The target is a tetratricopeptide repeat protein: MNIEALECMLAAGKDGALLCFGLGKGWLDAGNPVRAATHLGRCVVLDPQYSAAWKLLGKAWLASGQPQAAREAWQRGLSVAGSKGDQQARKEMQVFLRRLDREQADLAKAG

The starting binder is an antibody Fv: VH: QVQLVQSGAEVKKPGASVKVSCKAFGYTFTEYYMHWVRQAPGQGLEWVGWIDPEDGETNYAQKFQGRVTMTRDTSISTAYMELSRLRSDDTAVYYCARAPSMLGTINIWGQGTMVTVSS VL: DIQMTQSPSSVSASVGDRVTIACRASESVGRTVNWYQQRPGKAPQLLIYAASNLVSGVPSRFSGSGSGTDFTLTINSLQPEDFATYYCQQHLGGLYTFGGGTKLEIK

Predicted structure:
């Protein structure tokens, strides 16, 4: 499903976590992470247990140059994935948090 | 010692494909993004794309969409870039480059692989 | 893809001079711009990330500024080792674009 088809569904009043996830992923793939973060933010409000949406929300924030917002999204997603037993999503978000912390430390370490 | 070692130079005809390899040493391969960047003789840097070796996710520059495929083999810590339907203006040195980059930075570069496309 | 237009393409300057290099993005990239130095025959080296943050170990004579579409790299009091090619690079949305480069040559 492409972005244009999904935007049509939204304009027609079709609203829900799955549509917001599809729009978020679509805008992220198109290189517009700000629009992606908007839709993914709504997605996790509609379905806070949506581990994949927390993962992509953090990716969208990071791609927008907002690493603190990305950290918060992945920390929340990590908690959600842990409580529902989604070990794959948990491991992926742990990797992203570790990478972010390592890069920030590396860029600061001679300062 | 952190190092990226690329496959040797290639000479190709227009319309052919090339697959360049990049073997990583001295670090945990899946912890860093791998970028491919090319530089035509006497020209500037041009980003081709990246692969996240952890999950295989890729992102390509629009100009290469449909012609480039990036893959990896985590068992041998090796990334690959395949470029198809080669043209003479694809002649360049192709670099793999490790990025720690959740913040968009690129820090360790391979030695480069010269790909020459000529009729 | 977002284009980065870098100017000038080359500049001649003397040791001790102040040089400013500009990049313009074809659409807003926020602060997702990095700056690199490349000496002949060498890999690029990161100088500035997130538009204005100096990487540890990079001399304080380097500075970056800008947000949105317009970005600058400034080198105060050029040293002999600063003669190289400089690239800006945006990374909005996980899609990367380099500027065309600015060759800084000794006068």
């Amino acid at each position: 499903m492409n972005i244009e088809a999904l935007e049509c569904m939204l304009a027609a009043g079709k609203d829900g976590a799955l549509l917001c996830f599809g729009l978020g992923k679509g805008w992220l793939d198109a290189g517009n992470p700000v629009r992606a973060a908007t839709h993914l933010g709504r997605c996790v409000v509609l379905d806070p247990q949506y581990s994949a949406a927390w993962k992509l929300l953090g990716k969208a924030w990071l791609a927008s140059g907002q690493p603190q917002a990305a950290r918060e999204a992945w920390q929340r997603g990590l908690s959600v994935a842990g409580s529902k037993g989604d070990q794959q999503a948990r491991k992926e978000m742990q990797v992203f948090l570790r990478r972010l912390d390592r890069e920030q430390a590396d860029l600061a370490k001679a300062g | 010692q952190v190092q990226l070692v690329q496959s040797g130079a290639e000479v190709k005809k227009p319309g052919a494909s090339v697959k360049v390899s990049c073997k990583a040493f001295g670090y945990t391969f899946t912890e860093y993004y791998m970028h491919w960047v090319r530089q035509a003789p006497g020209q500037g840097l041009e980003w081709v794309g990246w692969i996240d070796p952890e999950d295989g996710e890729t992102n390509y520059a629009q100009k290469f969409q449909g012609r480039v495929t990036m893959t990896r083999d985590t068992s041998i810590s090796t990334a690959y870039m395949e470029l198809s339907r080669l043209r003479s203006d694809d002649t360049a040195v192709y670099y793999c480059a490790r990025a720690p980059s959740m913040l968009g930075t690129i820090n360790i570069w391979g030695q480069g692989t010269m790909v020459t496309v000529s009729s | 893809d977002i284009q980065m237009t870098q100017s000038p393409s080359s500049v001649s300057a003397s040791v001790g001079d102040r040089v400013t290099i500009a990049c313009r993005a074809s659409e807003s990239v926020g602060r997702t711009v990095n700056w690199y130095q490349q000496r002949p025959g060498k890999a690029p080296q990161l100088l500035i990330y997130a538009a204005s943050n100096l990487v540890s170990g990079v001399p304080s004579r380097f500075s970056g500024s800008g947000s949105g579409t317009d970005f600058t790299l400034t080198i105060n009091s050029l040293q002999p080792e600063d003669f190289a090619t400089y690239y800006c690079q945006q990374h909005l949305g996980g899609l990367y674009t380099f500027g065309g480069g600015t060759k800084l040559e000794i006068k």

The site is mostly helical, with a hydrophobic patch (L62, W74, F96, L100) beside charged R99, R102, E103 and D106. Antibody residues are marked HC (heavy chain) or LC (light chain) and numbered sequentially along each chain; unmarked residues are the target's. All structures and binding effects here are computed predictions, not laboratory measurements.

## Trial 1: LC T32W

LC T32, in CDR-L1, grazes A63, S64 and G65. What does a bulky tryptophan do here?

Prediction: The score is about level. The ring finds no steady partner. Elsewhere, HC D55 gains a salt bridge to K55 while HC L103 loses packing, possibly an even trade.

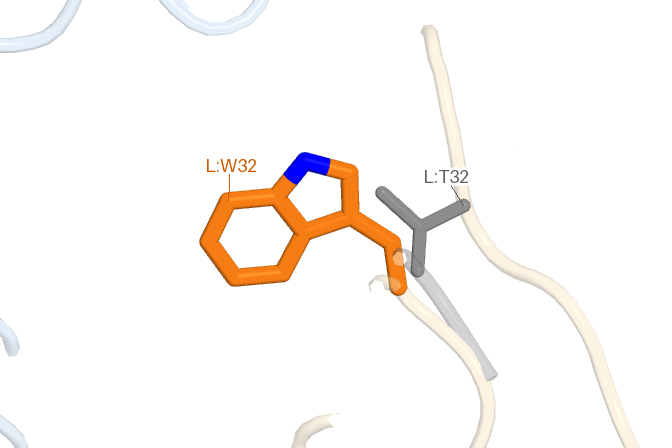
LC T32W, with the old binder overlaid on the new pose; close-ups show old side chains gray, new ones orange and any target residues blue. In every panel, a dashed line is a polar contact in that particular model; the discussion ignores those that don't recur across predictions.

## Trial 2: HC Y33W

HC Y33, in CDR-H1, only brushes R99. Does a larger ring matter?

Prediction: Expected affinity hardly moves. Tryptophan also just brushes R99, so its extra surface seems to go unused.

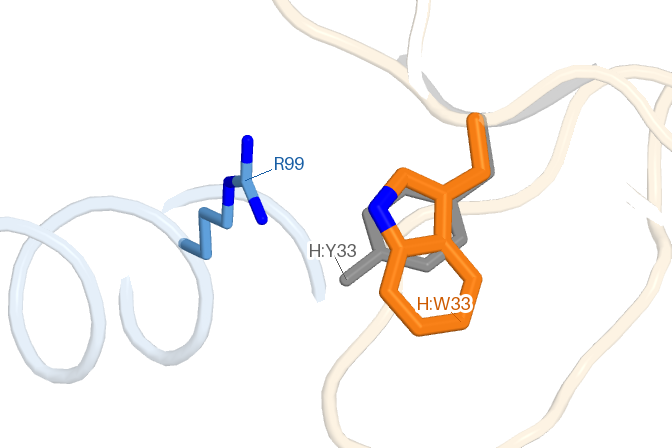
HC Y33W near R99, with the old binder overlaid on the new pose.

## Trial 3: HC Y32V

Next door, HC Y32 lies against R102 and hydrogen-bonds to it. How does a small valine compare?

Prediction: The modelled interface is about as good. Valine keeps the packing without the hydrogen bond, and a new salt bridge from HC R98 to D106 may compensate.

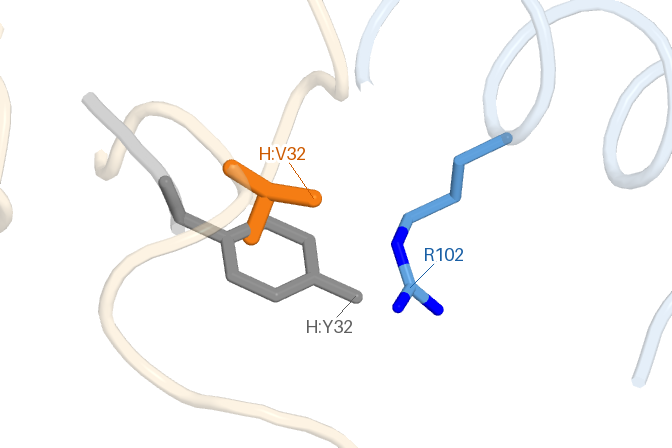
HC Y32V beside R102.

## Trial 4: HC Y32K

What if the same tyrosine, resting on R102, becomes lysine?

Prediction: This is expected to reduce affinity sharply. No reliable pose emerges, but repulsion between lysine and the positive R102 is a plausible cause.

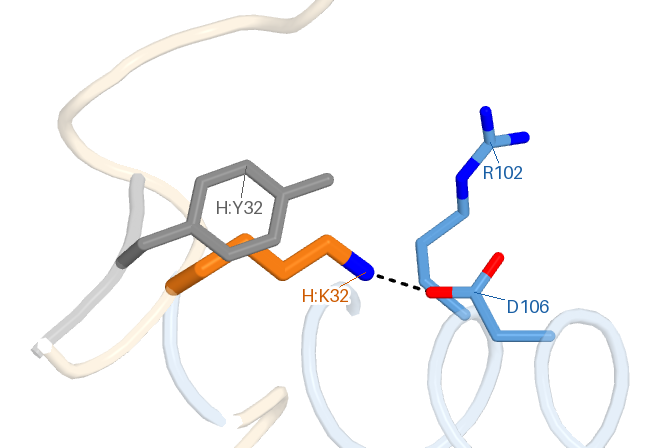
HC Y32K with R102 and D106.

## Trial 5: HC Y32L

Can uncharged leucine stand in for that tyrosine against R102?

Prediction: It roughly ties with the best design so far. Leucine packs against R102 as valine does, suggesting that the tyrosine's hydrogen bond is dispensable.

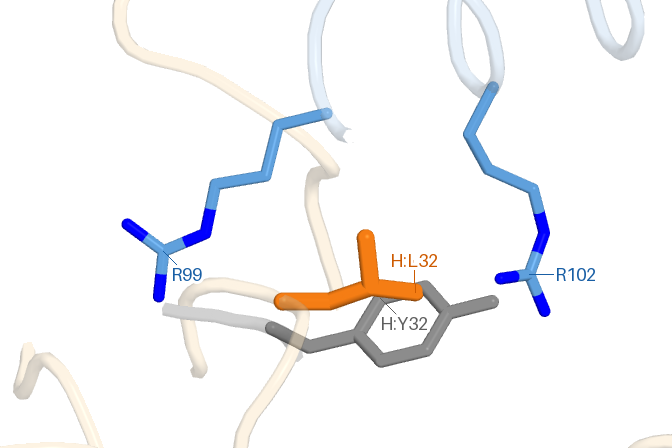
HC Y32L with R99 and R102.

## Trial 6: HC M102H

HC M102, in CDR-H3, nestles against L62, W74, F96, R99 and L100, with its backbone hydrogen-bonded to E103. How does the more polar histidine fare?

Prediction: The score is largely unmoved. Histidine retains only L62, a loss perhaps offset as HC E54 and HC D55 reach E92 and the latter pairs with K55.

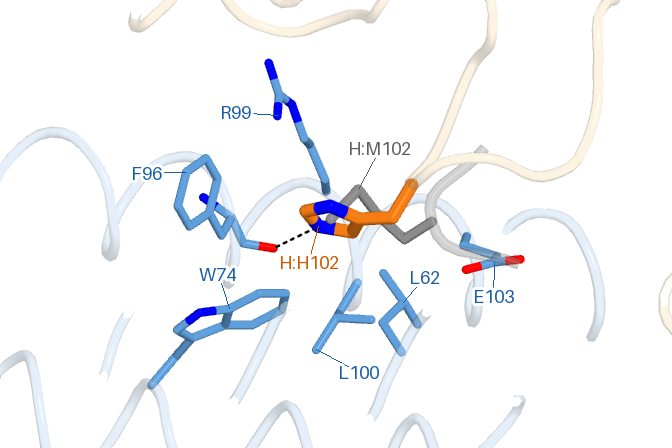
HC M102H among L62, W74, F96, R99, L100 and E103.

## Trial 7: LC L95T

LC L95, in CDR-L3, makes glancing contact with G31. What does a smaller, polar threonine do?

Prediction: The variant is inferior by the score, and its pose is uncertain. Leucine's faint target contact does not explain why.

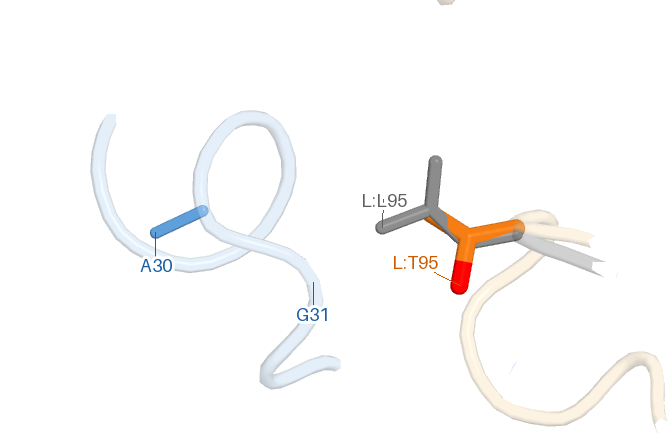
LC L95T near A30 and G31.

## Trial 8: HC M102W

Back at the hydrophobic patch covered by HC M102, how does tryptophan compare?

Prediction: The modelled interface deteriorates. The antibody cannot be placed with confidence; perhaps the rigid double ring is too large for a space that flexible methionine fits.

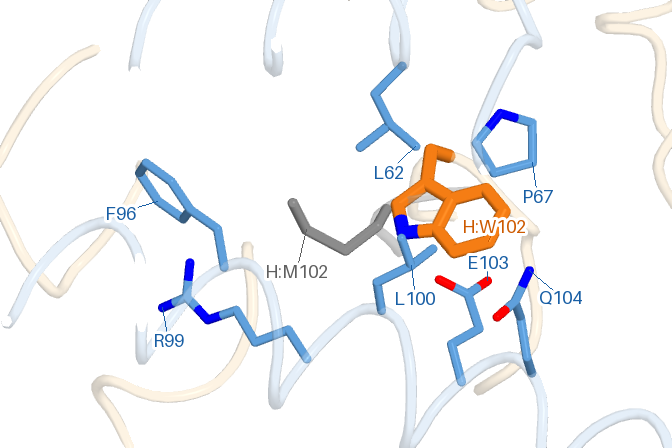
HC M102W overlaid on the earlier design's pose, with target residues including L62, F96, L100 and E103.

## Trial 9: HC Y32W

What happens when HC Y32, still packed and hydrogen-bonded to R102, grows into tryptophan?

Prediction: Affinity is expected to stay similar. The ring lies against R102, and the pose shifts, gaining a salt bridge to K55 but losing some CDR-H3 packing. The position appears to accept uncharged side chains of quite different sizes.

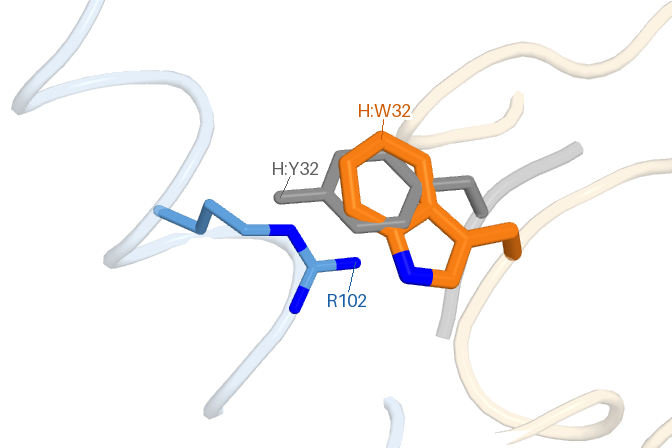
HC Y32W beside R102.

## Trial 10: HC M102S

What if HC M102, spread across the hydrophobic patch, shrinks to serine?

Prediction: The score stays about the same. Serine touches only L62, and LC S56 loses its hold on A108 and A110. The contacts do not explain this tolerance, though the position seems to take less bulk more readily than more.

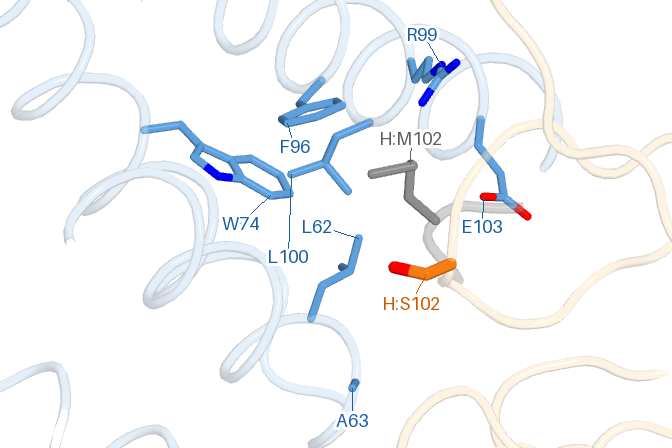
HC M102S with target residues including L62, W74, F96 and L100.

## Trial 11: HC S101T

HC S101, in CDR-H3, scarcely reaches E103. What difference does threonine's extra methyl group make?

Prediction: The modelled interface improves, making this the best design so far. Threonine packs against R99, L100 and E103 and hydrogen-bonds to E103. Its branch probably fills space while orienting the hydroxyl, outweighing some packing lost by HC L103.

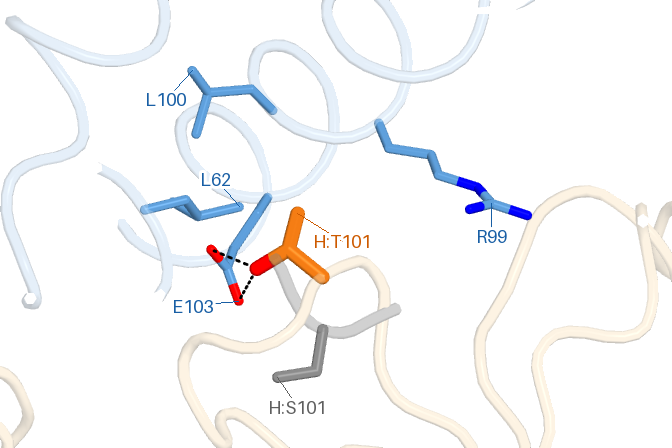
HC S101T with L62, R99, L100 and E103.

## Trial 12: HC G104R

With HC S101T in place, HC G104 in the same loop has no stable target contact. What comes of making it arginine?

Prediction: This is expected to enhance affinity greatly, and it is carried forward. Arginine has no steady target partner either, but the pose shifts. HC Y32 hydrogen-bonds to D106, the HC T101 backbone bonds to E103, and HC M102 gains packing against W74, while CDR-H1 gives up bonds to R98 and R99. The benefit looks indirect: replacing flexible glycine may favor a different loop shape.

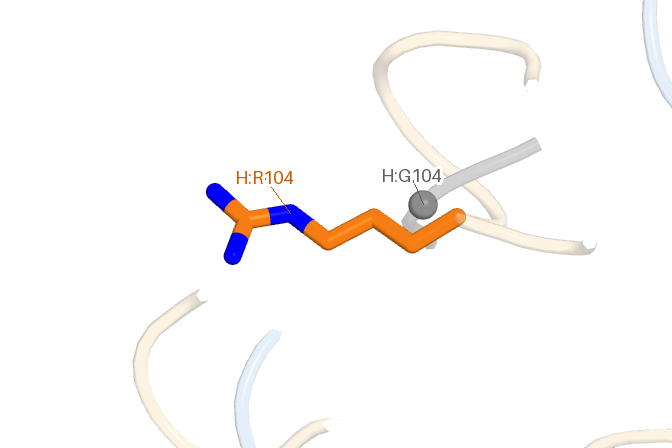
HC G104R, with no target residue close enough to draw.

## Trial 13: HC R98H

HC R98, at the base of CDR-H3, makes no lasting contact with the target. Can histidine take its place?

Prediction: The variant is far inferior by the score. Histidine also lacks a steady target contact, and the antibody adopts a different pose. The arginine may support the loop from within the antibody.

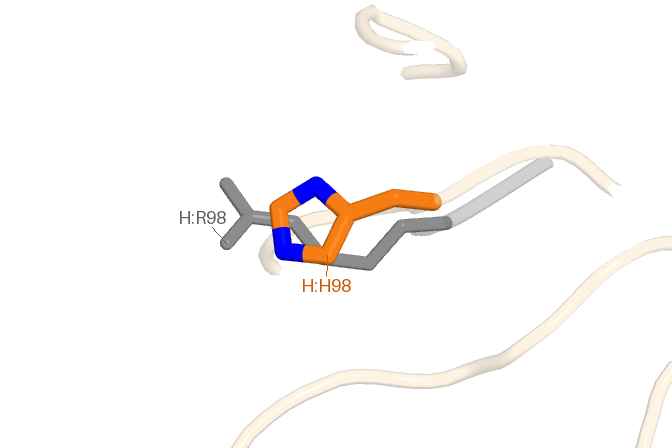
HC R98H, with the old binder overlaid on the new pose.

## Trial 14: LC G30I

LC G30, in CDR-L1, skims V34 and S64. What does a hydrophobic side chain do there?

Prediction: The modelled interface rates much as before. Isoleucine packs against P33, V34 and S64, but LC L92 loses P33, so the gain and loss may cancel.

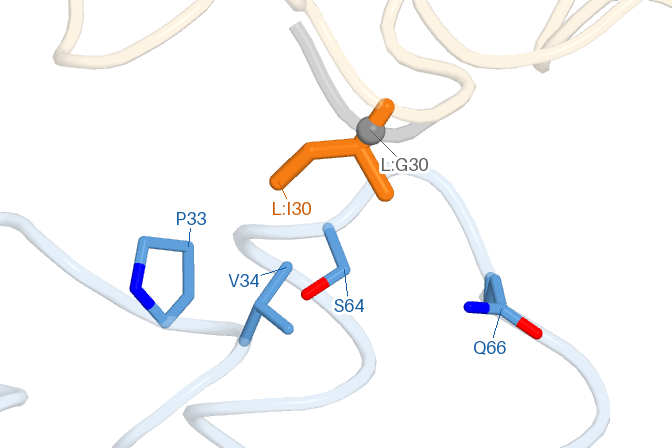
LC G30I with P33, V34, S64 and Q66.

## Trial 15: HC T105I

HC T105, in CDR-H3, now lightly touches L107. How does isoleucine fare beside that leucine?

Prediction: Expected affinity is essentially unchanged. The contact stays marginal, suggesting that matching hydrophobic character achieves little without close packing.

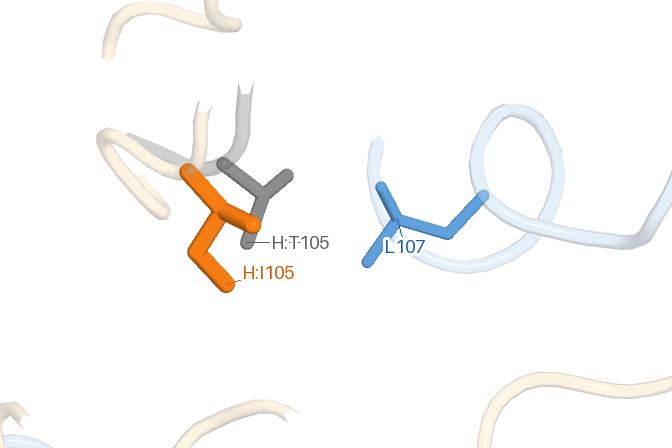
HC T105I near L107.

## Trial 16: LC G93N

LC G93, in CDR-L3, has a backbone hydrogen bond to A63 in the starting design but no steady contact now. What does asparagine do here?

Prediction: The variant is superior by the score and becomes the best design so far. Asparagine rests against G31 and hydrogen-bonds to its backbone. An amide likely suits this target loop because glycine leaves the backbone accessible.

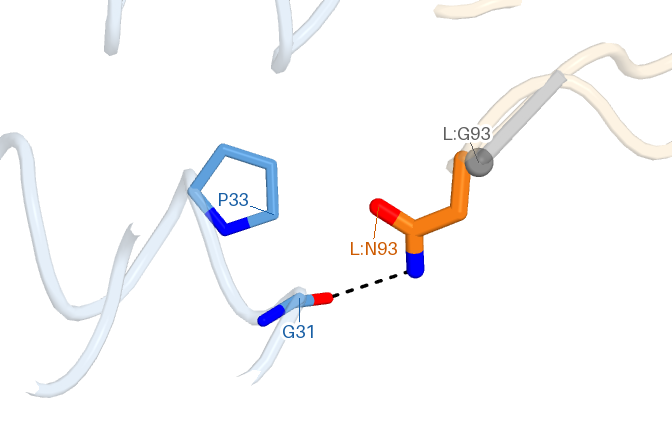
LC G93N with G31 and P33.

## Trial 17: LC N93Y

What if that new asparagine, bonded to G31, becomes tyrosine?

Prediction: The change is expected to reduce affinity. Tyrosine packs against G31 and P33 but loses the hydrogen bond, and HC M102 loses L100. The short polar link appears to be worth more than the added ring surface.

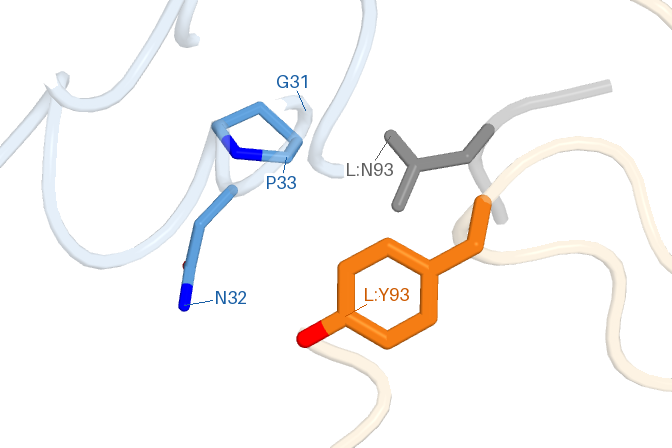
LC N93Y with G31, N32 and P33.

## Trial 18: HC E31Y

HC E31, in CDR-H1, starts out salt-bridged to R98 and R102 but now only grazes R102. How does tyrosine compare?

Prediction: The two designs score about equally. Tyrosine lies against R102, perhaps replacing a loose charge attraction with packing of similar value.

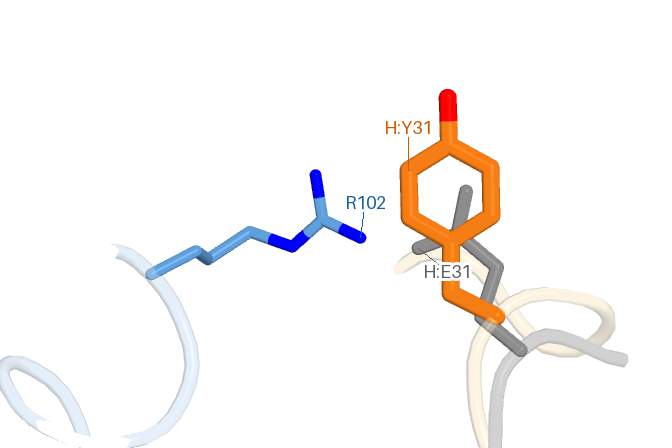
HC E31Y beside R102.

## What this target wants

The overall best design combines HC S101T/G104R with LC G93N and is far superior to the start by the score, with a confidently predicted interface.

Its sequence is: VH: QVQLVQSGAEVKKPGASVKVSCKAFGYTFTEYYMHWVRQAPGQGLEWVGWIDPEDGETNYAQKFQGRVTMTRDTSISTAYMELSRLRSDDTAVYYCARAPTMLRTINIWGQGTMVTVSS VL: DIQMTQSPSSVSASVGDRVTIACRASESVGRTVNWYQQRPGKAPQLLIYAASNLVSGVPSRFSGSGSGTDFTLTINSLQPEDFATYYCQQHLNGLYTFGGGTKLEIK

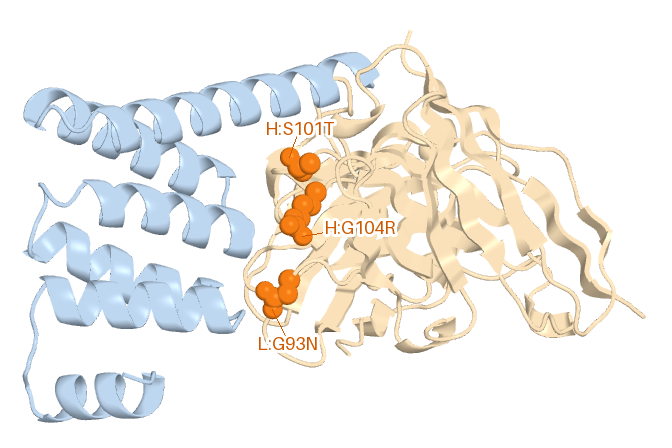
The final complex, with the target pale blue, the binder pale orange and side chains that differ from the start as orange spheres.

The predictions favor an interface centered on CDR-H3 and target E103, which takes hydrogen bonds from the backbones of HC T101, HC M102 and HC L103. Threonine at HC 101 supplies a hydroxyl on a compact, branched side chain. Methionine at HC 102 covers the hydrophobic patch, although histidine and serine are tolerated in the starting design, and HC L103 extends the packing to P67 and L107. Arginines are favored at HC 98 and HC 104 despite having no steady target contacts.

Around this center, the predictions favor a small amide at LC 93 for the G31 backbone and, judging from the starting design, an uncharged side chain at HC 32. LC R31, LC Y49 and LC L92 add contacts around S64, Q104 and P33, respectively, though no trial tests them.

The changes to avoid, by these predictions, are lysine at HC 32, histidine at HC 98, tryptophan at HC 102, tyrosine at LC 93 and threonine at LC 95. Extra bulk at the rim brings no clear modelled gain by itself.